Client: A threonine on a loop of my target sits where the nanobody's framework, CDR2 and CDR3 meet. The target is an (S)-ureidoglycine aminohydrolase cupin domain-containing protein from Pseudomonadota.

Target sequence: MSITQLSTSLRQQDMQAIGPVTNLGAIIESGDVQAYALGTFGAPTDPVSAGYFGVTRGVFRMTYPFNEQATVVHGVVKLTDVAAGTSVTYRAGDSWFVTQGTEVLWEIESDFFIKHFFAVVK

Starting nanobody: EVQLVESGGGLVQPGRSLTLSCAASGFTLSNLIAGWYRQAPGKQRELVAAIFLDEGYYADSVKGRFTISRDNAKNSIYLQMNSLRPEDTALYYCAAAPVLSFPNPEYWGQGTQVTVSS

Computed backbone of the complex, before any changes:
Amino acid sequence: MSITQLSTSLRQQDMQAIGPVTNLGAIIESGDVQAYALGTFGAPTDPVSAGYFGVTRGVFRMTYPFNEQATVVHGVVKLTDVAAGTSVTYRAGDSWFVTQGTEVLWEIESDFFIKHFFAVVK
Amino acid sequence: EVQLVESGGGLVQPGRSLTLSCAASGFTLSNLIAGWYRQAPGKQRELVAAIFLDEGYYADSVKGRFTISRDNAKNSIYLQMNSLRPEDTALYYCAAAPVLSFPNPEYWGQGTQVTVSS
Repeated sequence: MSITQLSTSLRQQDMQAIGPVTNLGAIIESGDVQAYALGTFGAPTDPVSAGYFGVTRGVFRMTYPFNEQATVVHGVVKLTDVAAGTSVTYRAGDSWFVTQGTEVLWEIESDFFIKHFFAVVK
Repeated sequence: EVQLVESGGGLVQPGRSLTLSCAASGFTLSNLIAGWYRQAPGKQRELVAAIFLDEGYYADSVKGRFTISRDNAKNSIYLQMNSLRPEDTALYYCAAAPVLSFPNPEYWGQGTQVTVSS
């Protein structure tokens, strides 16, 4: 029971390397796309969790396994909702909400990208 | 063919120990989150323990008594169950998924029975 401060100064070296994004269920389309994580609430096994996600430059697709609110902390990403065919570019301070089951194409347009997310599994 | 195969279940007295094993074939566990669920008769299946990379996650009811581990060379995970209690009696299932999907695992074993009784 507490307030947890969420830093906007977080960098890649503050995060745990968790391997290529394929470890997360993603399909890489180009680049050596490596993932990083730092939890802020809960565990990956919990239906409700939060944390930072970091990733290196590249392109990958993922079908979301949870409902997610996320805010960009560092870098630039272009997200494409594959079914709708619509794309939006997000930068630090920008946020999105994505529903469980949505297939999203990720194009990381910076050397490194960091978001904070809040996730709820239906 | 993709499979998870559990072994090591059995009948034991309260206070004793068992080690469960789960071997994967047809895919590699080292890049996935993998773990154990259990289901007692008439109850919902519940998470017992999971491991991702070198970090273990445990249900409160087993914390301090059970230890999960992984052997990447054998493509296997293990559950060391110490100080067993009658309420640990259940069918234990191995499960695996990419880490973001683990609350709803896509790979399951058939289960191994653990019975703790006098």

Consultant: That is target T45, numbering each chain sequentially, with no antibody scheme. The structures and outcomes here all come from computation, and none from measurement.

Client: Does the binder lose or gain affinity with L53H, in CDR2?

Consultant: It is predicted to lose affinity. Binder L53 rests against target I18, whereas the histidine variant cannot be placed reliably. A polar ring may suit that hydrophobic neighbour poorly, but there are no dependable new contacts to judge from.

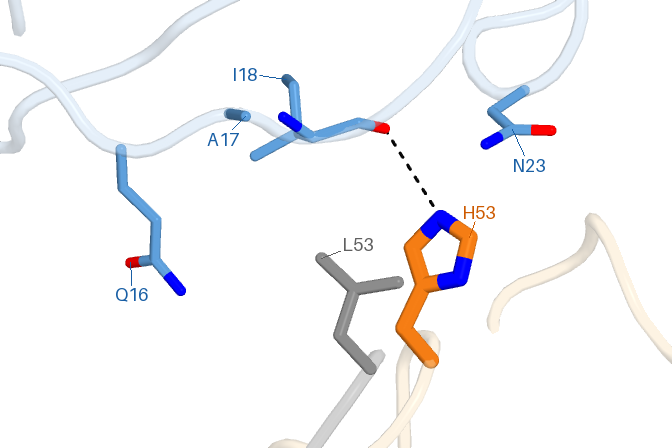
L53H near target Q16, A17, I18 and N23, with the old side chain gray, the new one orange and target residues blue. These views use one predicted model apiece and draw its polar contacts as dashes; only those that persist from model to model count as bonds in the text.

Client: Does P103L, in CDR3, reduce binding?

Consultant: No, it increases predicted binding. Proline touches only target V121, while leucine also reaches T45 and P47. Its longer, branched side chain probably fills the space between these target loops. P103L is carried forward in the best design so far.

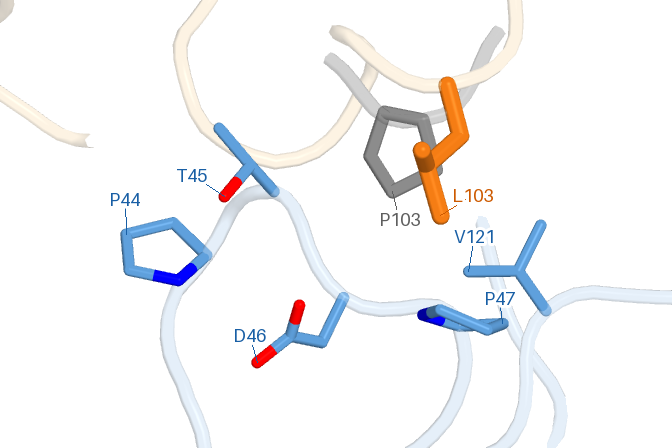
P103L with target P44, T45, D46, P47 and V121.

Client: Is it true that L103A would leave binding unaffected?

Consultant: No, modelled binding drops. Alanine keeps target V121 but falls short of T45 and P47, supporting the idea that reach matters. A backbone hydrogen bond between binder V99 and target N23 also disappears.

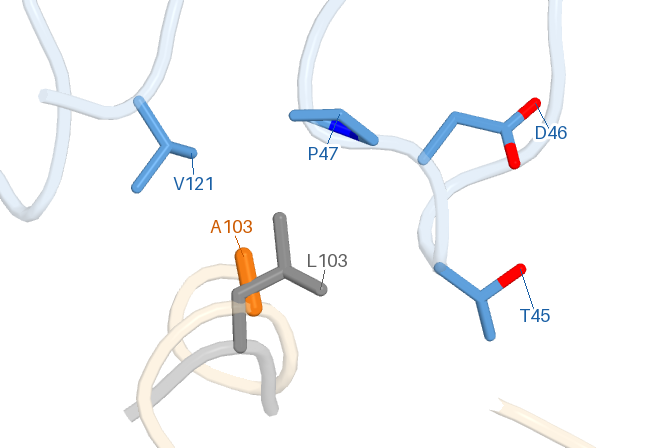
L103A with target T45, D46, P47 and V121.

Client: Does L53Y make the nanobody bind better?

Consultant: No, it is predicted to bind worse. Tyrosine retains the contact with target I18 and adds hydrogen bonds to that residue's backbone and to target N23. However, binder V99 loses its backbone hydrogen bond to N23, so accommodating the ring may cost more than the new bonds return.

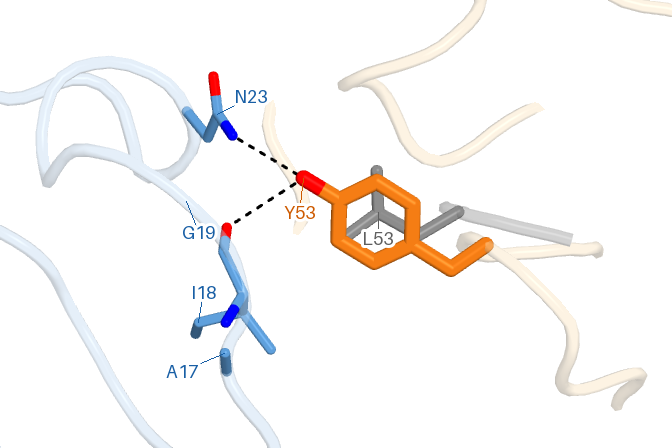
L53Y beside target A17, I18, G19 and N23.

Client: What would you expect from L103R?

Consultant: Expect weaker binding, likely. Arginine is long, yet it meets only target V121, giving up T45 and P47. Length alone seems insufficient, and leucine's compact nonpolar end probably fits this surface better than a charged tip.

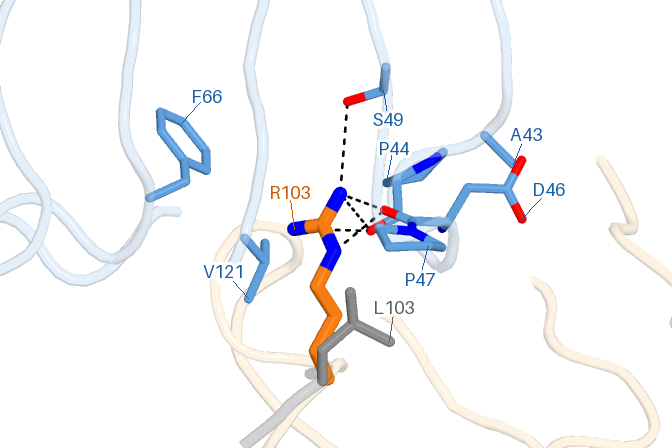
L103R amid target residues including P44, D46, P47 and V121.

Client: Does L53I sacrifice binding strength?

Consultant: Yes, computed strength falls. Leucine lies against target I18, which isoleucine only grazes. The two are similarly hydrophobic, so the cause may be shape, as isoleucine branches nearer the backbone.

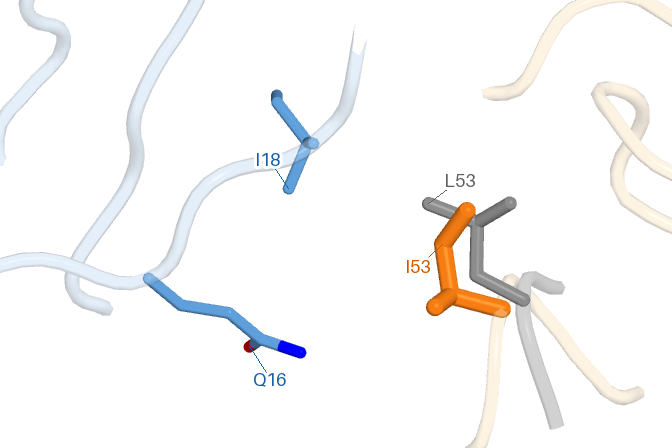
L53I beside target Q16 and I18.

Client: Does I33M, in CDR1, lose or gain affinity against the best design so far?

Consultant: It gains predicted affinity. Isoleucine scarcely reaches target T45, while methionine settles against it, plausibly because its unbranched, flexible chain extends farther. Binder L103 also picks up target D46. I33M is kept, making P103L+I33M the best design so far.

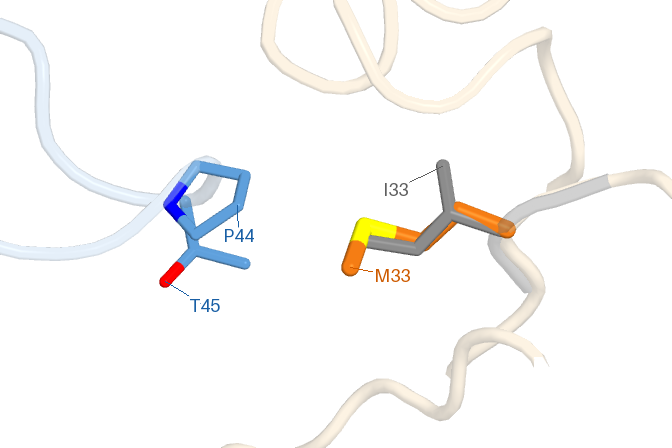
I33M with target P44 and T45.

Client: Does N104V, in CDR3, reduce binding?

Consultant: Yes, the prediction is reduced binding. Asparagine brushes target Q100 and V121, and valine makes no lasting contact. A polar residue may be preferable at this edge, though such faint contacts explain little.

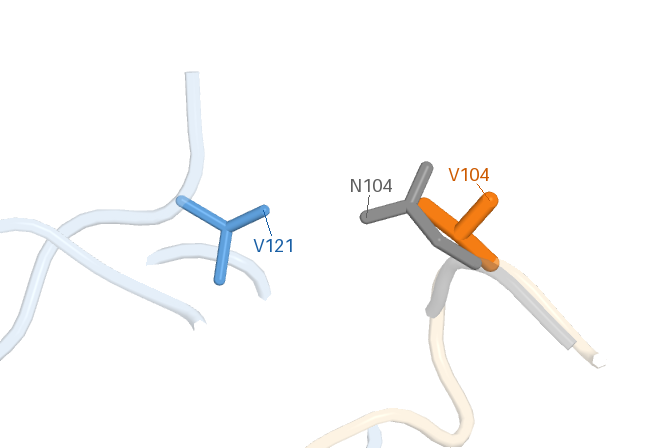
N104V near target V121.

Client: Would N31F, in CDR1, leave binding unaffected?

Consultant: No, binding is expected to drop. Both side chains lie against target N23, but elsewhere binder V99 loses target L24, and binder L103 loses target D46. The bulky ring may shift how the nanobody sits.

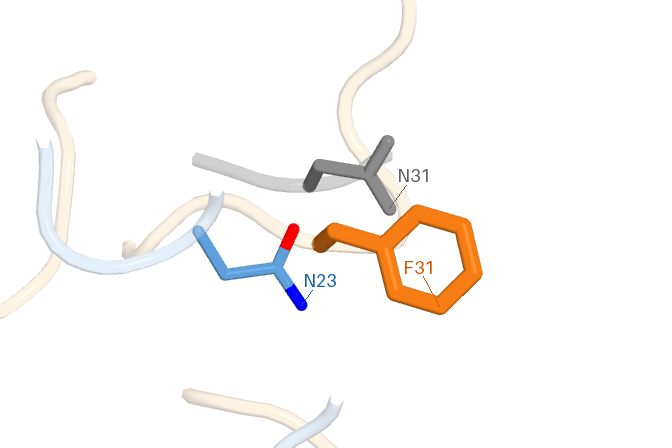
N31F beside target N23.

Client: Does F52Q, in CDR2, make it bind better?

Consultant: No, predicted binding is far worse. Phenylalanine presses against target I18, while glutamine finds no stable partner, and binder L103 slips away from target D46. Replacing a broad nonpolar ring with a polar amide probably removes important hydrophobic cover from I18.

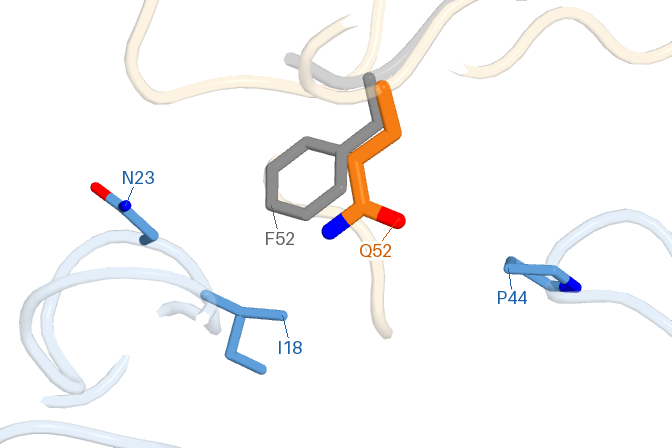
F52Q with target I18, N23 and P44.

Client: What should I expect with L103S?

Consultant: Expect weaker binding, probably. Leucine spans target T45, D46, P47 and V121, whereas serine merely skims V121. Target T45 gains contact with binder F102 but loses binder Y57. Like alanine, serine appears too small to bridge these loops.

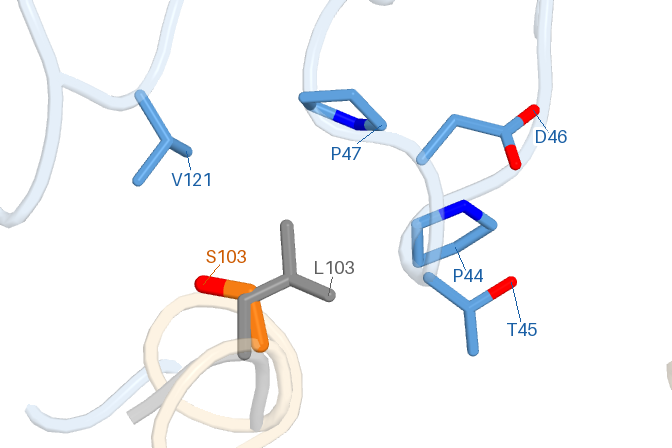
L103S with target P44, T45, D46, P47 and V121.

Client: Does Y57M, in CDR2, sacrifice strength?

Consultant: Yes, it gives up modelled strength. Tyrosine lies along target A43, P44 and T45, but methionine keeps only a light touch on P44. A flat ring likely covers this stretch of loop better than a narrow, flexible chain.

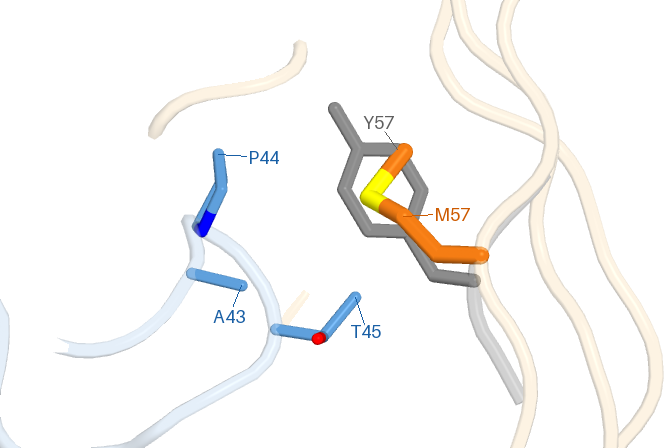
Y57M beside target A43, P44 and T45.

Client: Is affinity lost or gained with S101W, in CDR3?

Consultant: Neither, as predicted affinity stays about level. Serine hardly meets target P65, while tryptophan spreads over T63, Y64 and P65. Binder L103 loses target D46, which might offset the added surface. Extra contact brings no clear benefit, so serine stays.

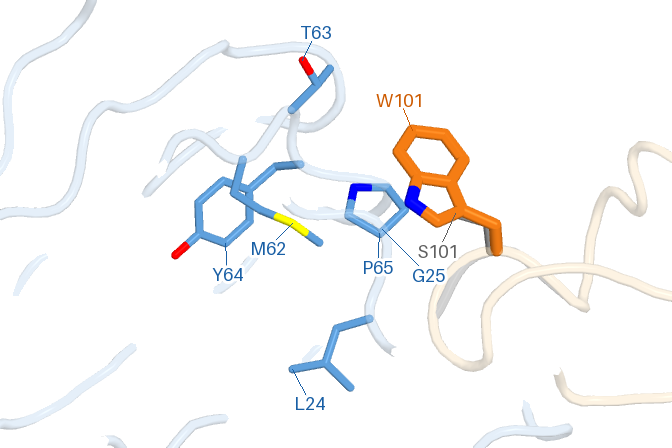
S101W with target L24, G25, M62, T63, Y64 and P65.

Client: Does Y57F reduce binding?

Consultant: No, computed binding holds. Phenylalanine covers target A43, P44 and T45 just as tyrosine does. Taken with the methionine variant, this suggests that the ring matters and the hydroxyl is dispensable. The best design so far retains Y57.

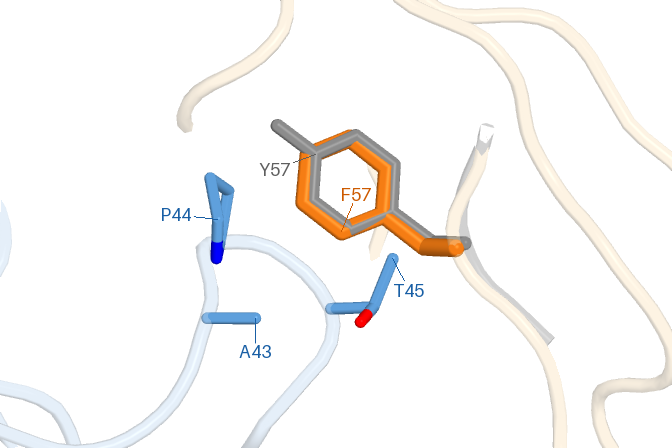
Y57F beside target A43, P44 and T45.

Client: Is it true that A50Q, in CDR2, would leave binding unaffected?

Consultant: No, predicted binding drops sharply. Alanine sits just within reach of target T45, and the glutamine variant has no trustworthy bound arrangement. There may be too little room for a larger side chain, though no new contacts are available to confirm that.

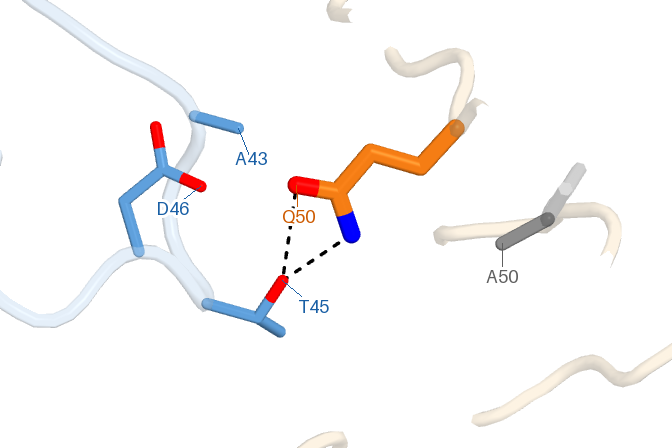
A50Q near target A43, T45 and D46.

Client: Does L100Y, in CDR3, make it bind better?

Consultant: Yes, modelled binding goes up. Both residues contact target L24 and F66, and binder V99 actually loses L24, so the contacts alone do not explain the gain. An aromatic ring may fit that leucine and phenylalanine patch more snugly. The best design so far becomes P103L+I33M+L100Y.

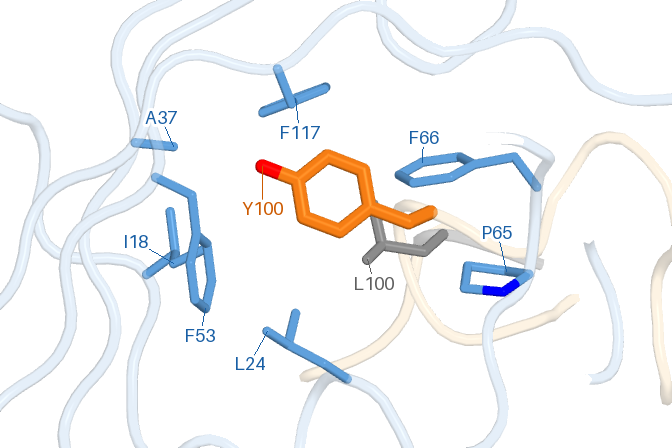
L100Y amid target residues including L24, P65, F66 and F117.

Client: What would you expect if S101L were applied?

Consultant: Expect weaker binding, likely. Leucine turns serine's glancing touch on target P65 into firmer contact, and binder Y100 also reaches P65, while binder L103 loses target D46. The tryptophan variant loses that same contact without a clear penalty, so the cause is uncertain.

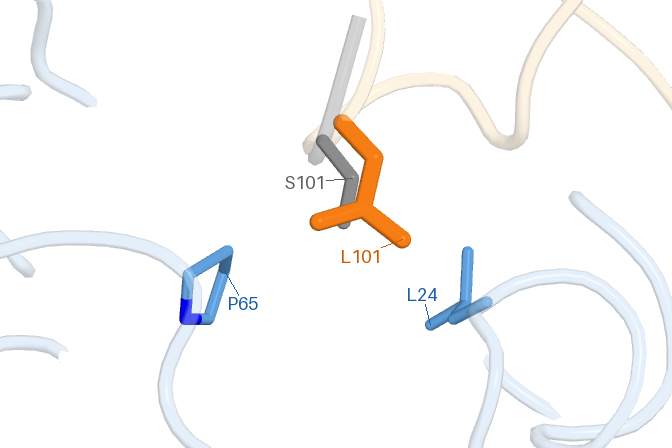
S101L near target L24 and P65.

Client: Does L53I sacrifice strength in the current design?

Consultant: No, predicted strength is preserved. This time isoleucine sits against target I18 as leucine does. The design now includes I33M+L100Y, so the effect of branching may depend on the surrounding interface. With no clear gain, binder L53 stays.

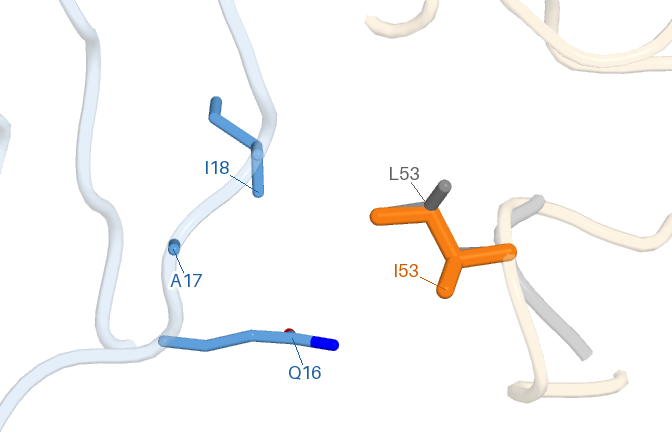
L53I beside target Q16, A17 and I18.

Client: Does L32Y, in CDR1, lose or gain affinity?

Consultant: Neither gain nor loss is predicted. Leucine and tyrosine each only graze target N23, so the ring apparently finds nothing more to engage. The edit is not carried forward.

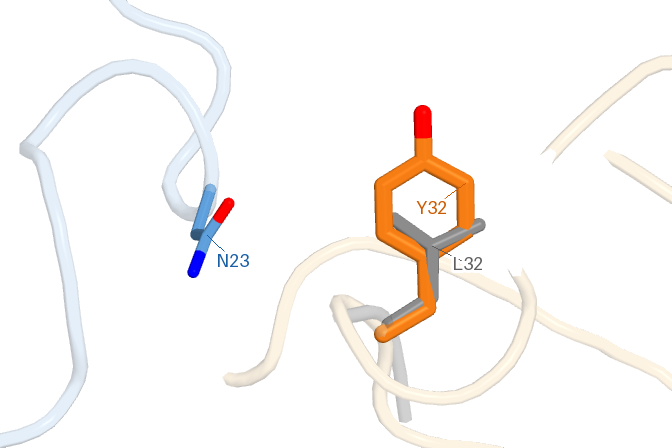
L32Y near target N23.

Client: Which design is best overall?

Consultant: I33M+L100Y+P103L, which is predicted to bind far better than the start and has a confidently modelled interface.

Final sequence: EVQLVESGGGLVQPGRSLTLSCAASGFTLSNLMAGWYRQAPGKQRELVAAIFLDEGYYADSVKGRFTISRDNAKNSIYLQMNSLRPEDTALYYCAAAPVYSFLNPEYWGQGTQVTVSS

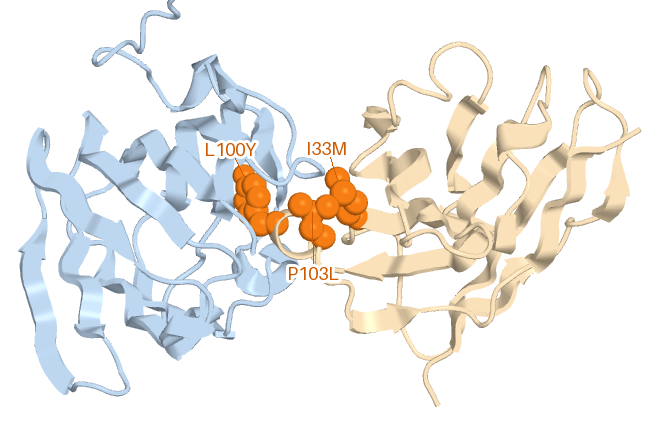
The whole final complex, with the target pale blue, the binder pale orange and side chains that differ from the start as orange spheres.

Client: What does this target want from a binder?

Consultant: The predictions favor well-fitted, largely nonpolar packing. Around the target's T45 loop, they favor methionine's reach at binder position 33, an aromatic ring at 57, either tyrosine or phenylalanine, and leucine at 103 to bridge across to target V121. Binder framework residue L47 also meets T45, though no variant tests it.

Against target I18, they favor phenylalanine at binder 52 and leucine at 53, with isoleucine tolerated in the final design. Against target L24 and F66, they prefer tyrosine to leucine at binder 100. Nearby, binder P98 and V99 contact target L24 and P44 respectively, but neither is varied.

Above all, the predictions argue against glutamine in place of the binder's small A50 or aromatic F52. They also disfavor small or positively charged residues at 103, histidine or tyrosine at 53, and methionine at 57. Added bulk or hydrophobicity at binder 31, 32, 101 and 104 is neutral or harmful in these variants, even when it creates more contact.